Researcher: What catches my eye on this target is a phenylalanine, a flat greasy ring on a helix whose neighbours are mostly small or polar. The protein is a histidine kinase from the Bacteroidota/Chlorobiota group, and the binder is a nanobody. Here are the two starting sequences.

Target: MTEFEEFETEDDLHEAVSSVYHDLNNPLSIIAGNAQFLLELSQEKDLDEQFASSAQDIQEASQRMSESLQRLTRLKDHLEDQQ

Starting nanobody: QVQLVESGGGLVQPGGRLRLSCAASGFTFNGAVMQWYRQSPGTERELVAAIAPGGGLTDYGDSVKGRFTISRDNAKTTVYLEMNSLKPEDTATYYCSANNLGSSYWGRGTQVTVSS

Predicted structure:
């Protein structure tokens, strides 16, 4: 989707930021949860280190995405404070 | 507000069965690893069972394998623990736990007592 929303008010911007946050946070949460589970399972079952390494790579990528979402959340909070 | 509310605990005789439920709210349940832990006085809290997002992968503590079953219903944001062939050693407070994006959440627990 590439349609650009025109922002008439701070409420419009807040809604757009919130929508992007939710669109990213939901799939990220699923990715992070499964990566964490696989990492823990690989350690418990003493699986080949390639399984643990792959799960760890996914978890690290998820952490980087979470940090980006935190920056987006701080922007949203800043906009709310500038009433 | 994150809430995890356990229910279904009680007193049961050895060999009996119980079903625990944990109703969850306030976080993205579908992406959370859901877990059951238990603790008896004077012991460390121990993992009983865990279930991945989507429900396709599960893990169990060695002492409960084959007797307990974890499941989740994402539409109801609820996780369950079916407990069969209960033993006195299963007596503990059972806690529901969620891990979501690195944050851990815990319920208040429900008591399970297995005694003659």
């Amino acid at each position: 989707m590439t349609e650009f929303e025109e922002f008439e008010t701070e409420d419009d911007l807040h809604e757009a930021v919130s929508s992007v946050y939710h669109d990213l946070n939901n799939p990220l949460s699923i990715i992070a949860g499964n990566a964490q589970f696989l990492l823990e399972l690989s350690q418990e079952k003493d699986l080949d280190e390639q399984f643990a390494s792959s799960a760890q790579d996914i978890q690290e990528a998820s952490q980087r995405m979470s940090e980006s979402l935190q920056r987006l959340t701080r922007l949203k909070d800043h906009l709310e404070d500038q009433q | 507000q994150v809430q995890l509310v356990e229910s279904g605990g009680g007193l049961v005789q050895p060999g009996g069965r119980l079903r625990l439920s944990c109703a969850a709210s306030g976080f993205t349940f579908n992406g959370a690893v859901m877990q059951w832990y238990r603790q008896s006085p004077g012991t460390e809290r121990e993992l009983v069972a865990a279930i991945a997002p989507g429900g396709g992968l599960t893990d169990y503590g060695d002492s409960v394998k084959g007797r307990f079953t974890i499941s989740r219903d994402n539409a109801k944001t609820t996780v369950y623990l079916e407990m069969n062939s209960l033993k006195p050693e299963d007596t503990a407070t059972y806690y529901c736990s969620a891990n979501n994006l690195g944050s851990s959440y815990w319920g208040r627990g429900t008591q399970v007592t297995v005694s003659s």

Modeller: The ring is the target's Phe37. In the starting model, the binder's Val33, Ala50, Ala52 and Leu57 all pack against it. Binder Pro53 sits on target Gly33 and Asn34, while binder Thr28 and Leu101 meet target Ser29. Both chains are numbered sequentially, so these are not standard antibody numbers. Everything here is computed: a structure prediction model's interface score, not a laboratory measurement, settles each outcome.

Researcher: Start with CDR1, asparagine 30 to arginine. The asparagine only grazes target Ile30. Does a longer side chain help?

Modeller: The substitution is predicted to be tolerated, with no real change, so the working design stays as it is. Arg30 now lies against target Ile30, but binder Thr28 loses its contact with Ser29. That exchange may be why the score stays level.

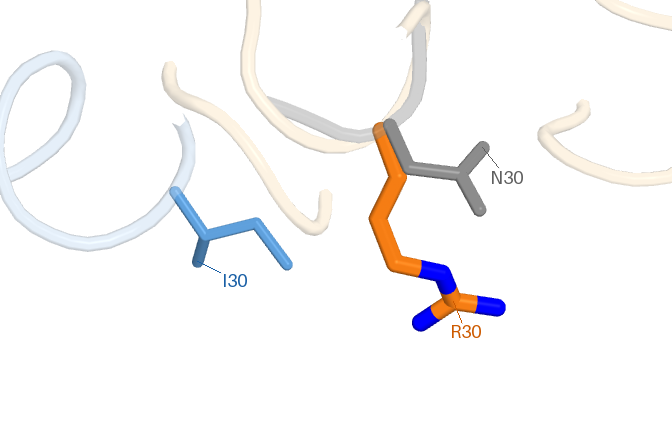
Asparagine 30 to arginine beside target Ile30, with the old side chain in gray, the new one in orange and the target in blue. In every panel, a dashed line is a polar contact in that particular model; some don't hold up in repeat predictions, and the text doesn't count them.

Researcher: Next, threonine 58 to serine in CDR2. Thr58 makes only a light touch on Phe37.

Modeller: This variant scores level with the working design, which is kept. Ser58 touches Phe37 just as lightly, though binder Ala50 loses its packing there. The two side chains are both small and carry a hydroxyl, which probably explains the small effect.

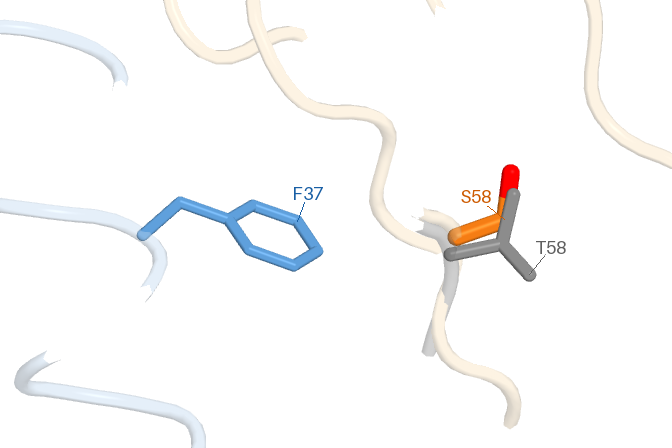
Threonine 58 to serine, near target Phe37.

Researcher: Now a pair: alanine 32 to threonine in CDR1 and asparagine 100 to serine in CDR3. Ala32 has no steady contact with the target, and Asn100 brushes Ser29.

Modeller: Together they are predicted to impair binding, and the pair is dropped. The model doesn't settle on a placement it trusts, so the new contacts can't be read. The old ones were too slight to explain the loss, and the two substitutions can't be separated.

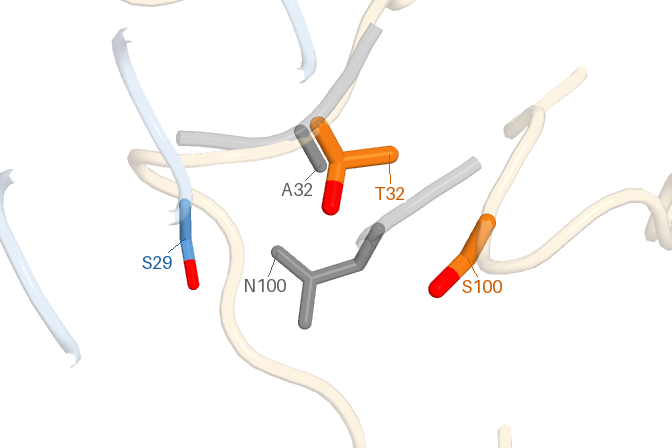
Asparagine 100 to serine and alanine 32 to threonine, with target Ser29.

Researcher: Four at once, then: threonine 28 to leucine, asparagine 30 to arginine, asparagine 99 to threonine and leucine 101 to phenylalanine. Thr28 and Leu101 pack on Ser29, Asn30 grazes Ile30, and Asn99 touches nothing steadily.

Modeller: The modelled interface improves, and all four are carried forward. Phe101 reaches target Leu28, Ser29, Ala32 and Ser66, and binder Leu28 covers target Asn25 and Ser29. Arg30 still only grazes Ile30, and Thr99 has no steady contact. Larger greasy side chains burying more surface is a likely reason, but the credit belongs to the group.

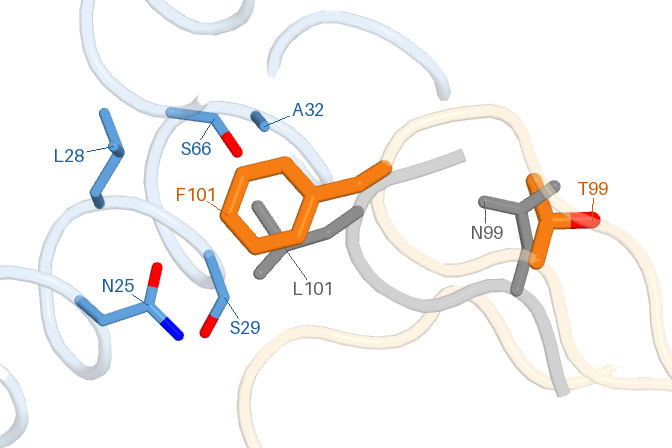
Leucine 101 to phenylalanine and asparagine 99 to threonine, with target Asn25, Leu28, Ser29, Ala32 and Ser66.

Researcher: Does the new Leu28 matter? Try leucine 28 to asparagine with alanine 52 to glycine. Leu28 covers Asn25 and Ser29; Ala52 packs on Phe37.

Modeller: This pair is predicted to bind more weakly, so the working design keeps Leu28 and Ala52. No reliable placement emerges. Both substitutions remove greasy surface, a plausible cause, but their shares are unknown.

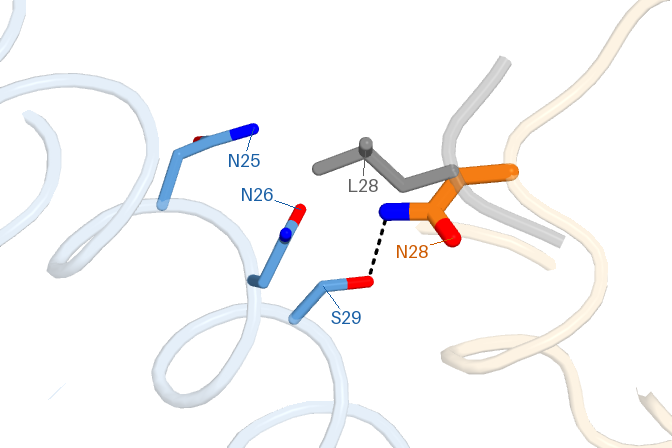
Leucine 28 to asparagine, with target Asn25, Asn26 and Ser29.

Researcher: Suppose position 52 grows instead: leucine 28 to serine and alanine 52 to isoleucine, starting from the same contacts.

Modeller: The prediction is strongly damaging, and neither is kept. The model gives no dependable contacts for either residue. Ser28 is small and polar, while Ile52 is much bulkier than alanine beside Phe37; either could be at fault.

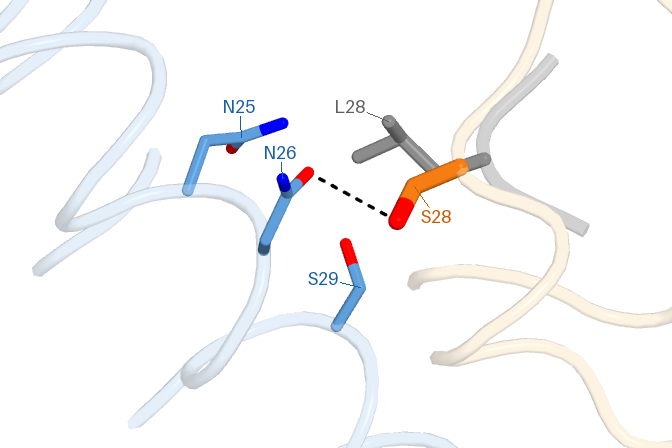
Leucine 28 to serine, with target Asn25, Asn26 and Ser29.

Researcher: Then keep position 28 greasy: leucine 28 to isoleucine, joined by proline 53 to glycine. Pro53 now packs on target Ile30, Gly33 and Asn34.

Modeller: This too scores far below the working design, which is unchanged. The new contacts can't be trusted. Isoleucine is as greasy as leucine, so I lean towards the loss of proline's bulk at position 53, though the pair doesn't prove it.

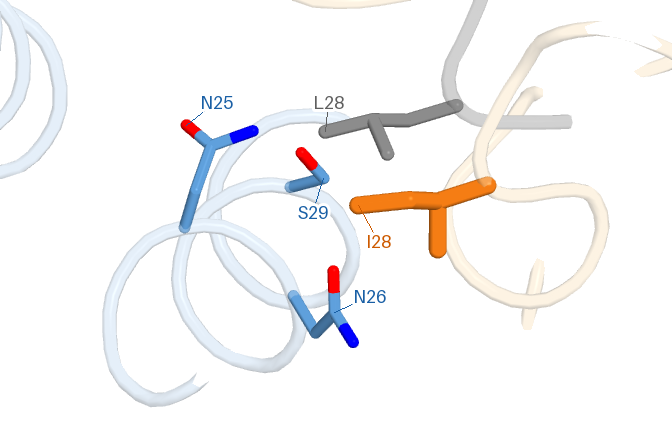
Leucine 28 to isoleucine, with target Asn25, Asn26 and Ser29.

Researcher: A single change facing the phenylalanine: valine 33 to leucine. Val33 packs on target Gly33 and Phe37.

Modeller: It is predicted to be advantageous and joins the working design. Leu33 now packs on Gln36 and Phe37. Nearby, binder Gln35 gains a hydrogen bond to Glu40, and binder Asp59 packs on Phe37. The extra length of leucine probably suits this greasy patch, and here the credit is clear because nothing else changed.

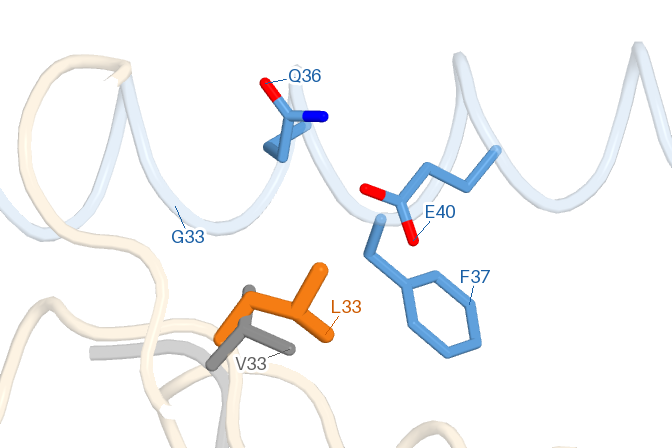
Valine 33 to leucine, with target Gly33, Gln36, Phe37 and Glu40.

Researcher: What if two positions go back: leucine 33 to valine and phenylalanine 101 to leucine? Phe101 currently covers target Asn25, Leu28, Ser29, Ala32 and Ser66.

Modeller: The modelled interface deteriorates, so both larger residues stay. Leu101 keeps only Ser29, and Val33 returns to Gly33 and Phe37. The Gln35 hydrogen bond to Glu40 disappears as well. Less buried greasy surface fits the result, without dividing the blame.

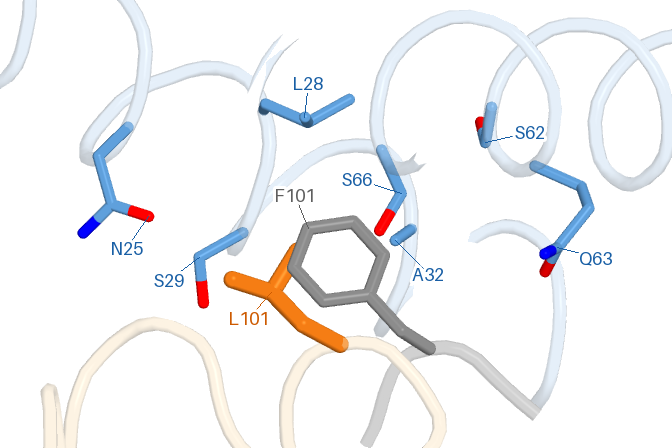
Phenylalanine 101 to leucine, with target Asn25, Leu28, Ser29, Ala32, Ser62, Gln63 and Ser66.

Researcher: Arginine 30 to tyrosine with proline 53 to glutamine. Arg30 grazes Ile30, and Pro53 sits on Ile30, Gly33 and Asn34.

Modeller: The pair is predicted to impair binding and is set aside. Tyr30 does pack on Ile30. Gln53 also packs there, and its backbone hydrogen-bonds to Asn34, but the packing on Gly33 and Asn34 is gone. That lost packing may outweigh the gains.

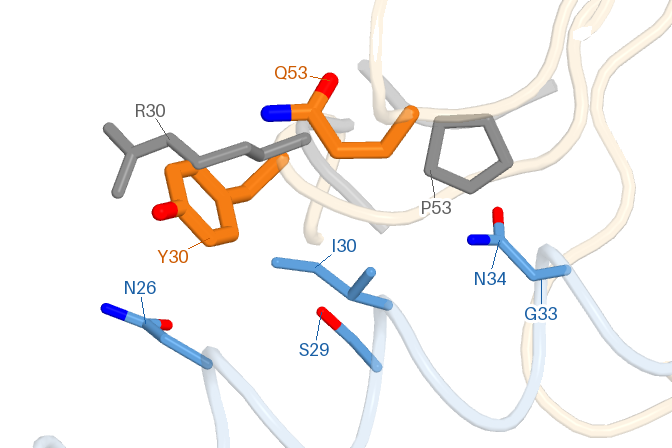
Proline 53 to glutamine and arginine 30 to tyrosine, with target Asn26, Ser29, Ile30, Gly33 and Asn34.

Researcher: Serine 103 to valine, late in CDR3, where the serine has no steady contact?

Modeller: No meaningful change is predicted, and Ser103 remains. Val103 doesn't reach the target either, which fits a neutral result.

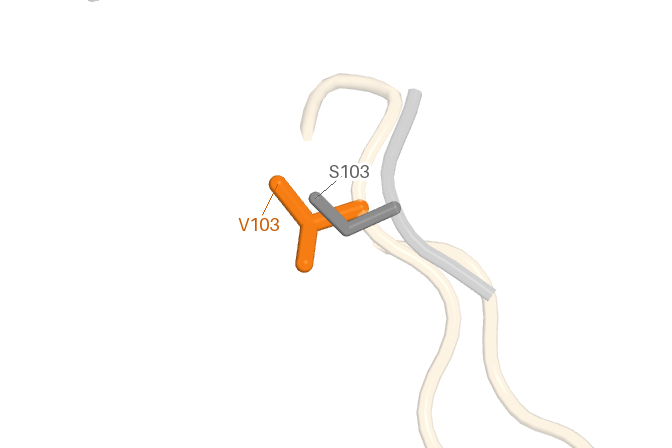
Serine 103 to valine, with no target residue close enough to be drawn.

Researcher: Go large in CDR2: alanine 52 to phenylalanine and proline 53 to tyrosine. Ala52 packs on Phe37, and Pro53 on Ile30, Gly33 and Asn34.

Modeller: The variant is predicted to bind far more weakly, so Ala52 and Pro53 stay. Its contacts can't be read with any confidence. Two big rings probably crowd a space filled by small residues, though I can't say which does more harm.

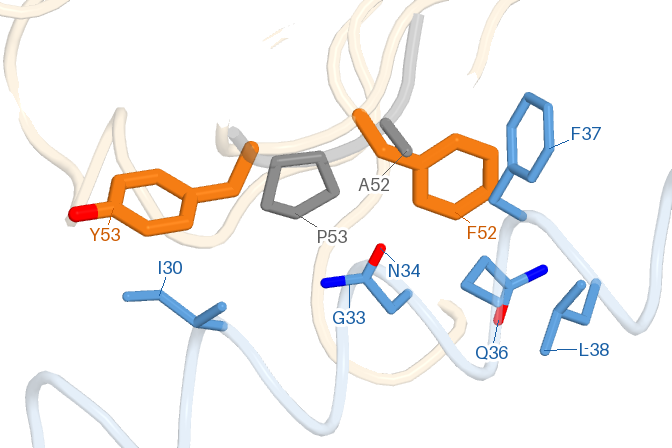
Proline 53 to tyrosine and alanine 52 to phenylalanine, laid onto the earlier design's pose, with target Ile30, Gly33, Asn34, Gln36, Phe37 and Leu38.

Researcher: Glycine 55 to glutamate and threonine 99 back to asparagine. Gly55 touches nothing steadily; Thr99 packs on target Gln36.

Modeller: The pair is predicted to improve binding and is carried forward. The contacts don't show why: Glu55 reaches nothing steadily, Asn99 packs on Gln36 as threonine did, and a salt bridge between binder Asp59 and target Lys45 is even lost.

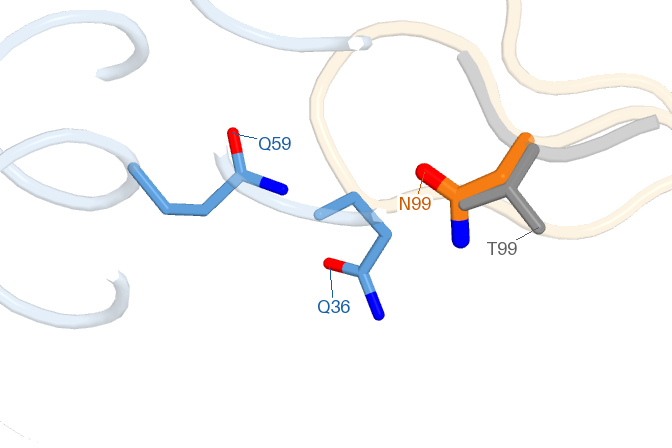
Threonine 99 to asparagine, with target Gln36 and Gln59.

Researcher: Four in CDR1 and CDR2: leucine 33 to tyrosine, proline 53 to serine, leucine 57 to phenylalanine and threonine 58 to aspartate. Leu33 packs on Gln36 and Phe37, Pro53 on its usual three, Leu57 on Phe37, and Thr58 grazes Phe37.

Modeller: The prediction falls a long way, and none is adopted. The model can't place the altered loops reliably. Several changes disturb the surroundings of Phe37 together, so no single culprit can be named.

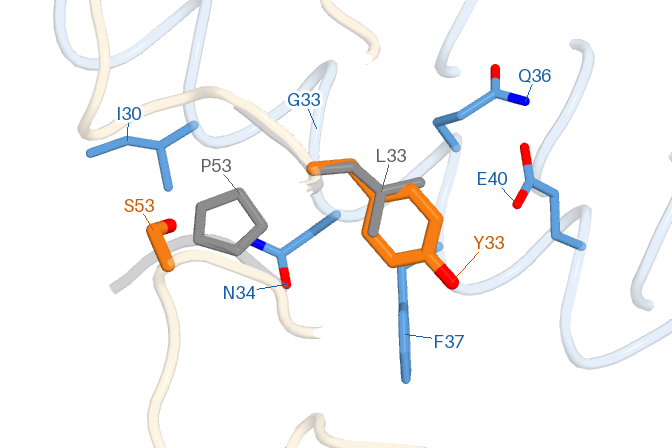
Leucine 33 to tyrosine and proline 53 to serine, laid onto the earlier design's pose, with target Ile30, Gly33, Asn34, Gln36, Phe37 and Glu40.

Researcher: Glycine 54 to serine, with asparagine 100 to threonine. Neither old residue has a steady contact.

Modeller: This variant scores above the working design and replaces it. Ser54 hydrogen-bonds to target Asn34 through both its backbone and its side chain, and the backbone of Phe101 gains a hydrogen bond to Gln59. Thr100 still touches nothing steadily. A polar serine facing a polar asparagine is the likelier source of the gain, but the two came together.

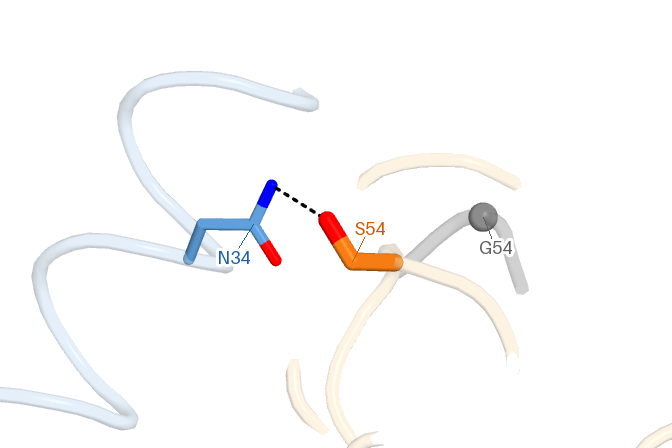
Glycine 54 to serine, with target Asn34.

Researcher: Another four: leucine 33 to alanine, glutamine 35 to phenylalanine, aspartate 59 to glutamate and glycine 102 to aspartate. Leu33 covers Gln36 and Phe37, and Gln35 hydrogen-bonds to Glu40. Asp59 packs on Phe37 and Leu41, near the like charge of Glu44, and Gly102 brushes Gln36 and Gln59.

Modeller: It is predicted to be severely damaging, and the working design is kept. No trustworthy arrangement appears. Losing greasy bulk at 33 and the hydrogen-bonding side chain at 35 may both contribute, but the group can't be untangled.

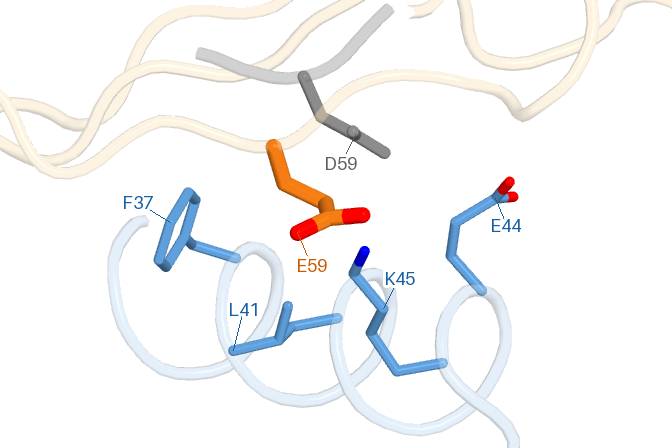
Aspartate 59 to glutamate, with target Phe37, Leu41, Glu44 and Lys45.

Researcher: And arginine 30 to tryptophan, glutamine 35 to asparagine, threonine 58 to glutamate and aspartate 59 to valine? Arg30 now packs on Ile30; Thr58 still grazes Phe37; Gln35 and Asp59 are as before.

Modeller: Binding is predicted to weaken greatly, so all four are refused. This time the contacts are readable. Trp30 packs on Asn26 and Ile30, and Val59 on Phe37, Leu41 and Glu44. But Asn35 only grazes Glu40, Glu58 only grazes Phe37, and the backbone hydrogen bonds from Ser54 to Asn34 and from Phe101 to Gln59 vanish. Lost polar contacts could outweigh the new packing.

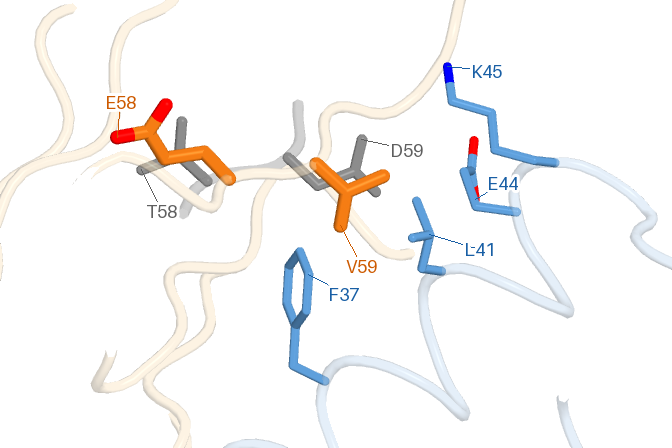
Aspartate 59 to valine and threonine 58 to glutamate, with target Phe37, Leu41, Glu44 and Lys45.

Researcher: Position 53 alone, then: proline to leucine, greasy for greasy, over Ile30, Gly33 and Asn34.

Modeller: Even alone, it scores far below the working design, and Pro53 stays. There is no dependable pose to show what leucine touches. Greasiness evidently isn't enough; proline's compact, rigid shape may be what fits.

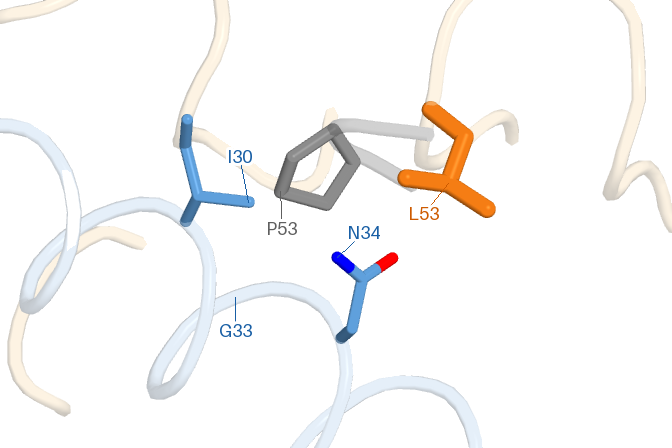
Proline 53 to leucine, with target Ile30, Gly33 and Asn34.

Researcher: So which design is the overall best?

Modeller: The one carrying leucine 28, arginine 30, leucine 33, serine 54, glutamate 55, threonine 100 and phenylalanine 101. Asn99 is back to its starting identity. It is predicted to bind far more tightly than the start.

Best design: QVQLVESGGGLVQPGGRLRLSCAASGFLFRGALMQWYRQSPGTERELVAAIAPSEGLTDYGDSVKGRFTISRDNAKTTVYLEMNSLKPEDTATYYCSANTFGSSYWGRGTQVTVSS

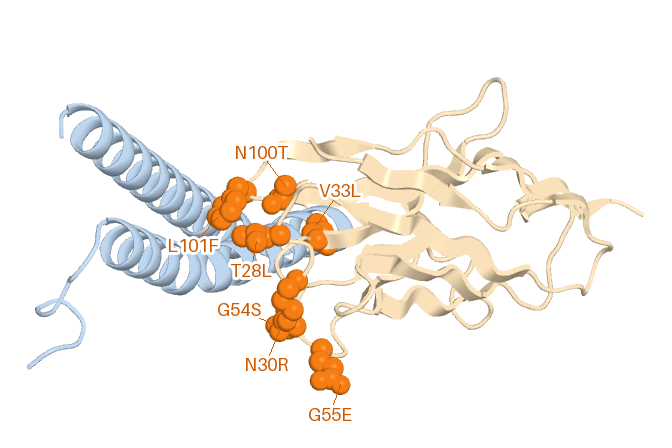
The whole final complex, with the target in pale blue, the binder in pale orange and the side chains that differ from the start as orange spheres.

Researcher: What does this target want from a binder?

Modeller: The predictions favor a greasy, well-fitted surface around Phe37, framed by a few polar contacts. Position 33 has the clearest positive evidence: leucine beats valine on its own. Position 53 has the clearest warning: proline should stay, since leucine alone is badly damaging and every other replacement sits in a losing group.

Position 101 favors phenylalanine's broad packing, and position 28 favors leucine, but both rest on combined changes. Small Ala52 also looks worth keeping; glycine, isoleucine and phenylalanine there all appear in losing variants, never alone. Ser54 is a promising polar partner for Asn34, and Gln35 for Glu40, with the same caution.

Some positions are more forgiving. Arginine at 30 is neutral by itself, as is serine at 58. Position 99 appears in improved variants as both threonine and asparagine, so it probably isn't decisive. Glu55 came with a gain that its contacts don't explain. What the predictions advise against is crowding the small residues of CDR2, trimming the greasy ones at 33 and 101, or changing several contact positions around Phe37 at once.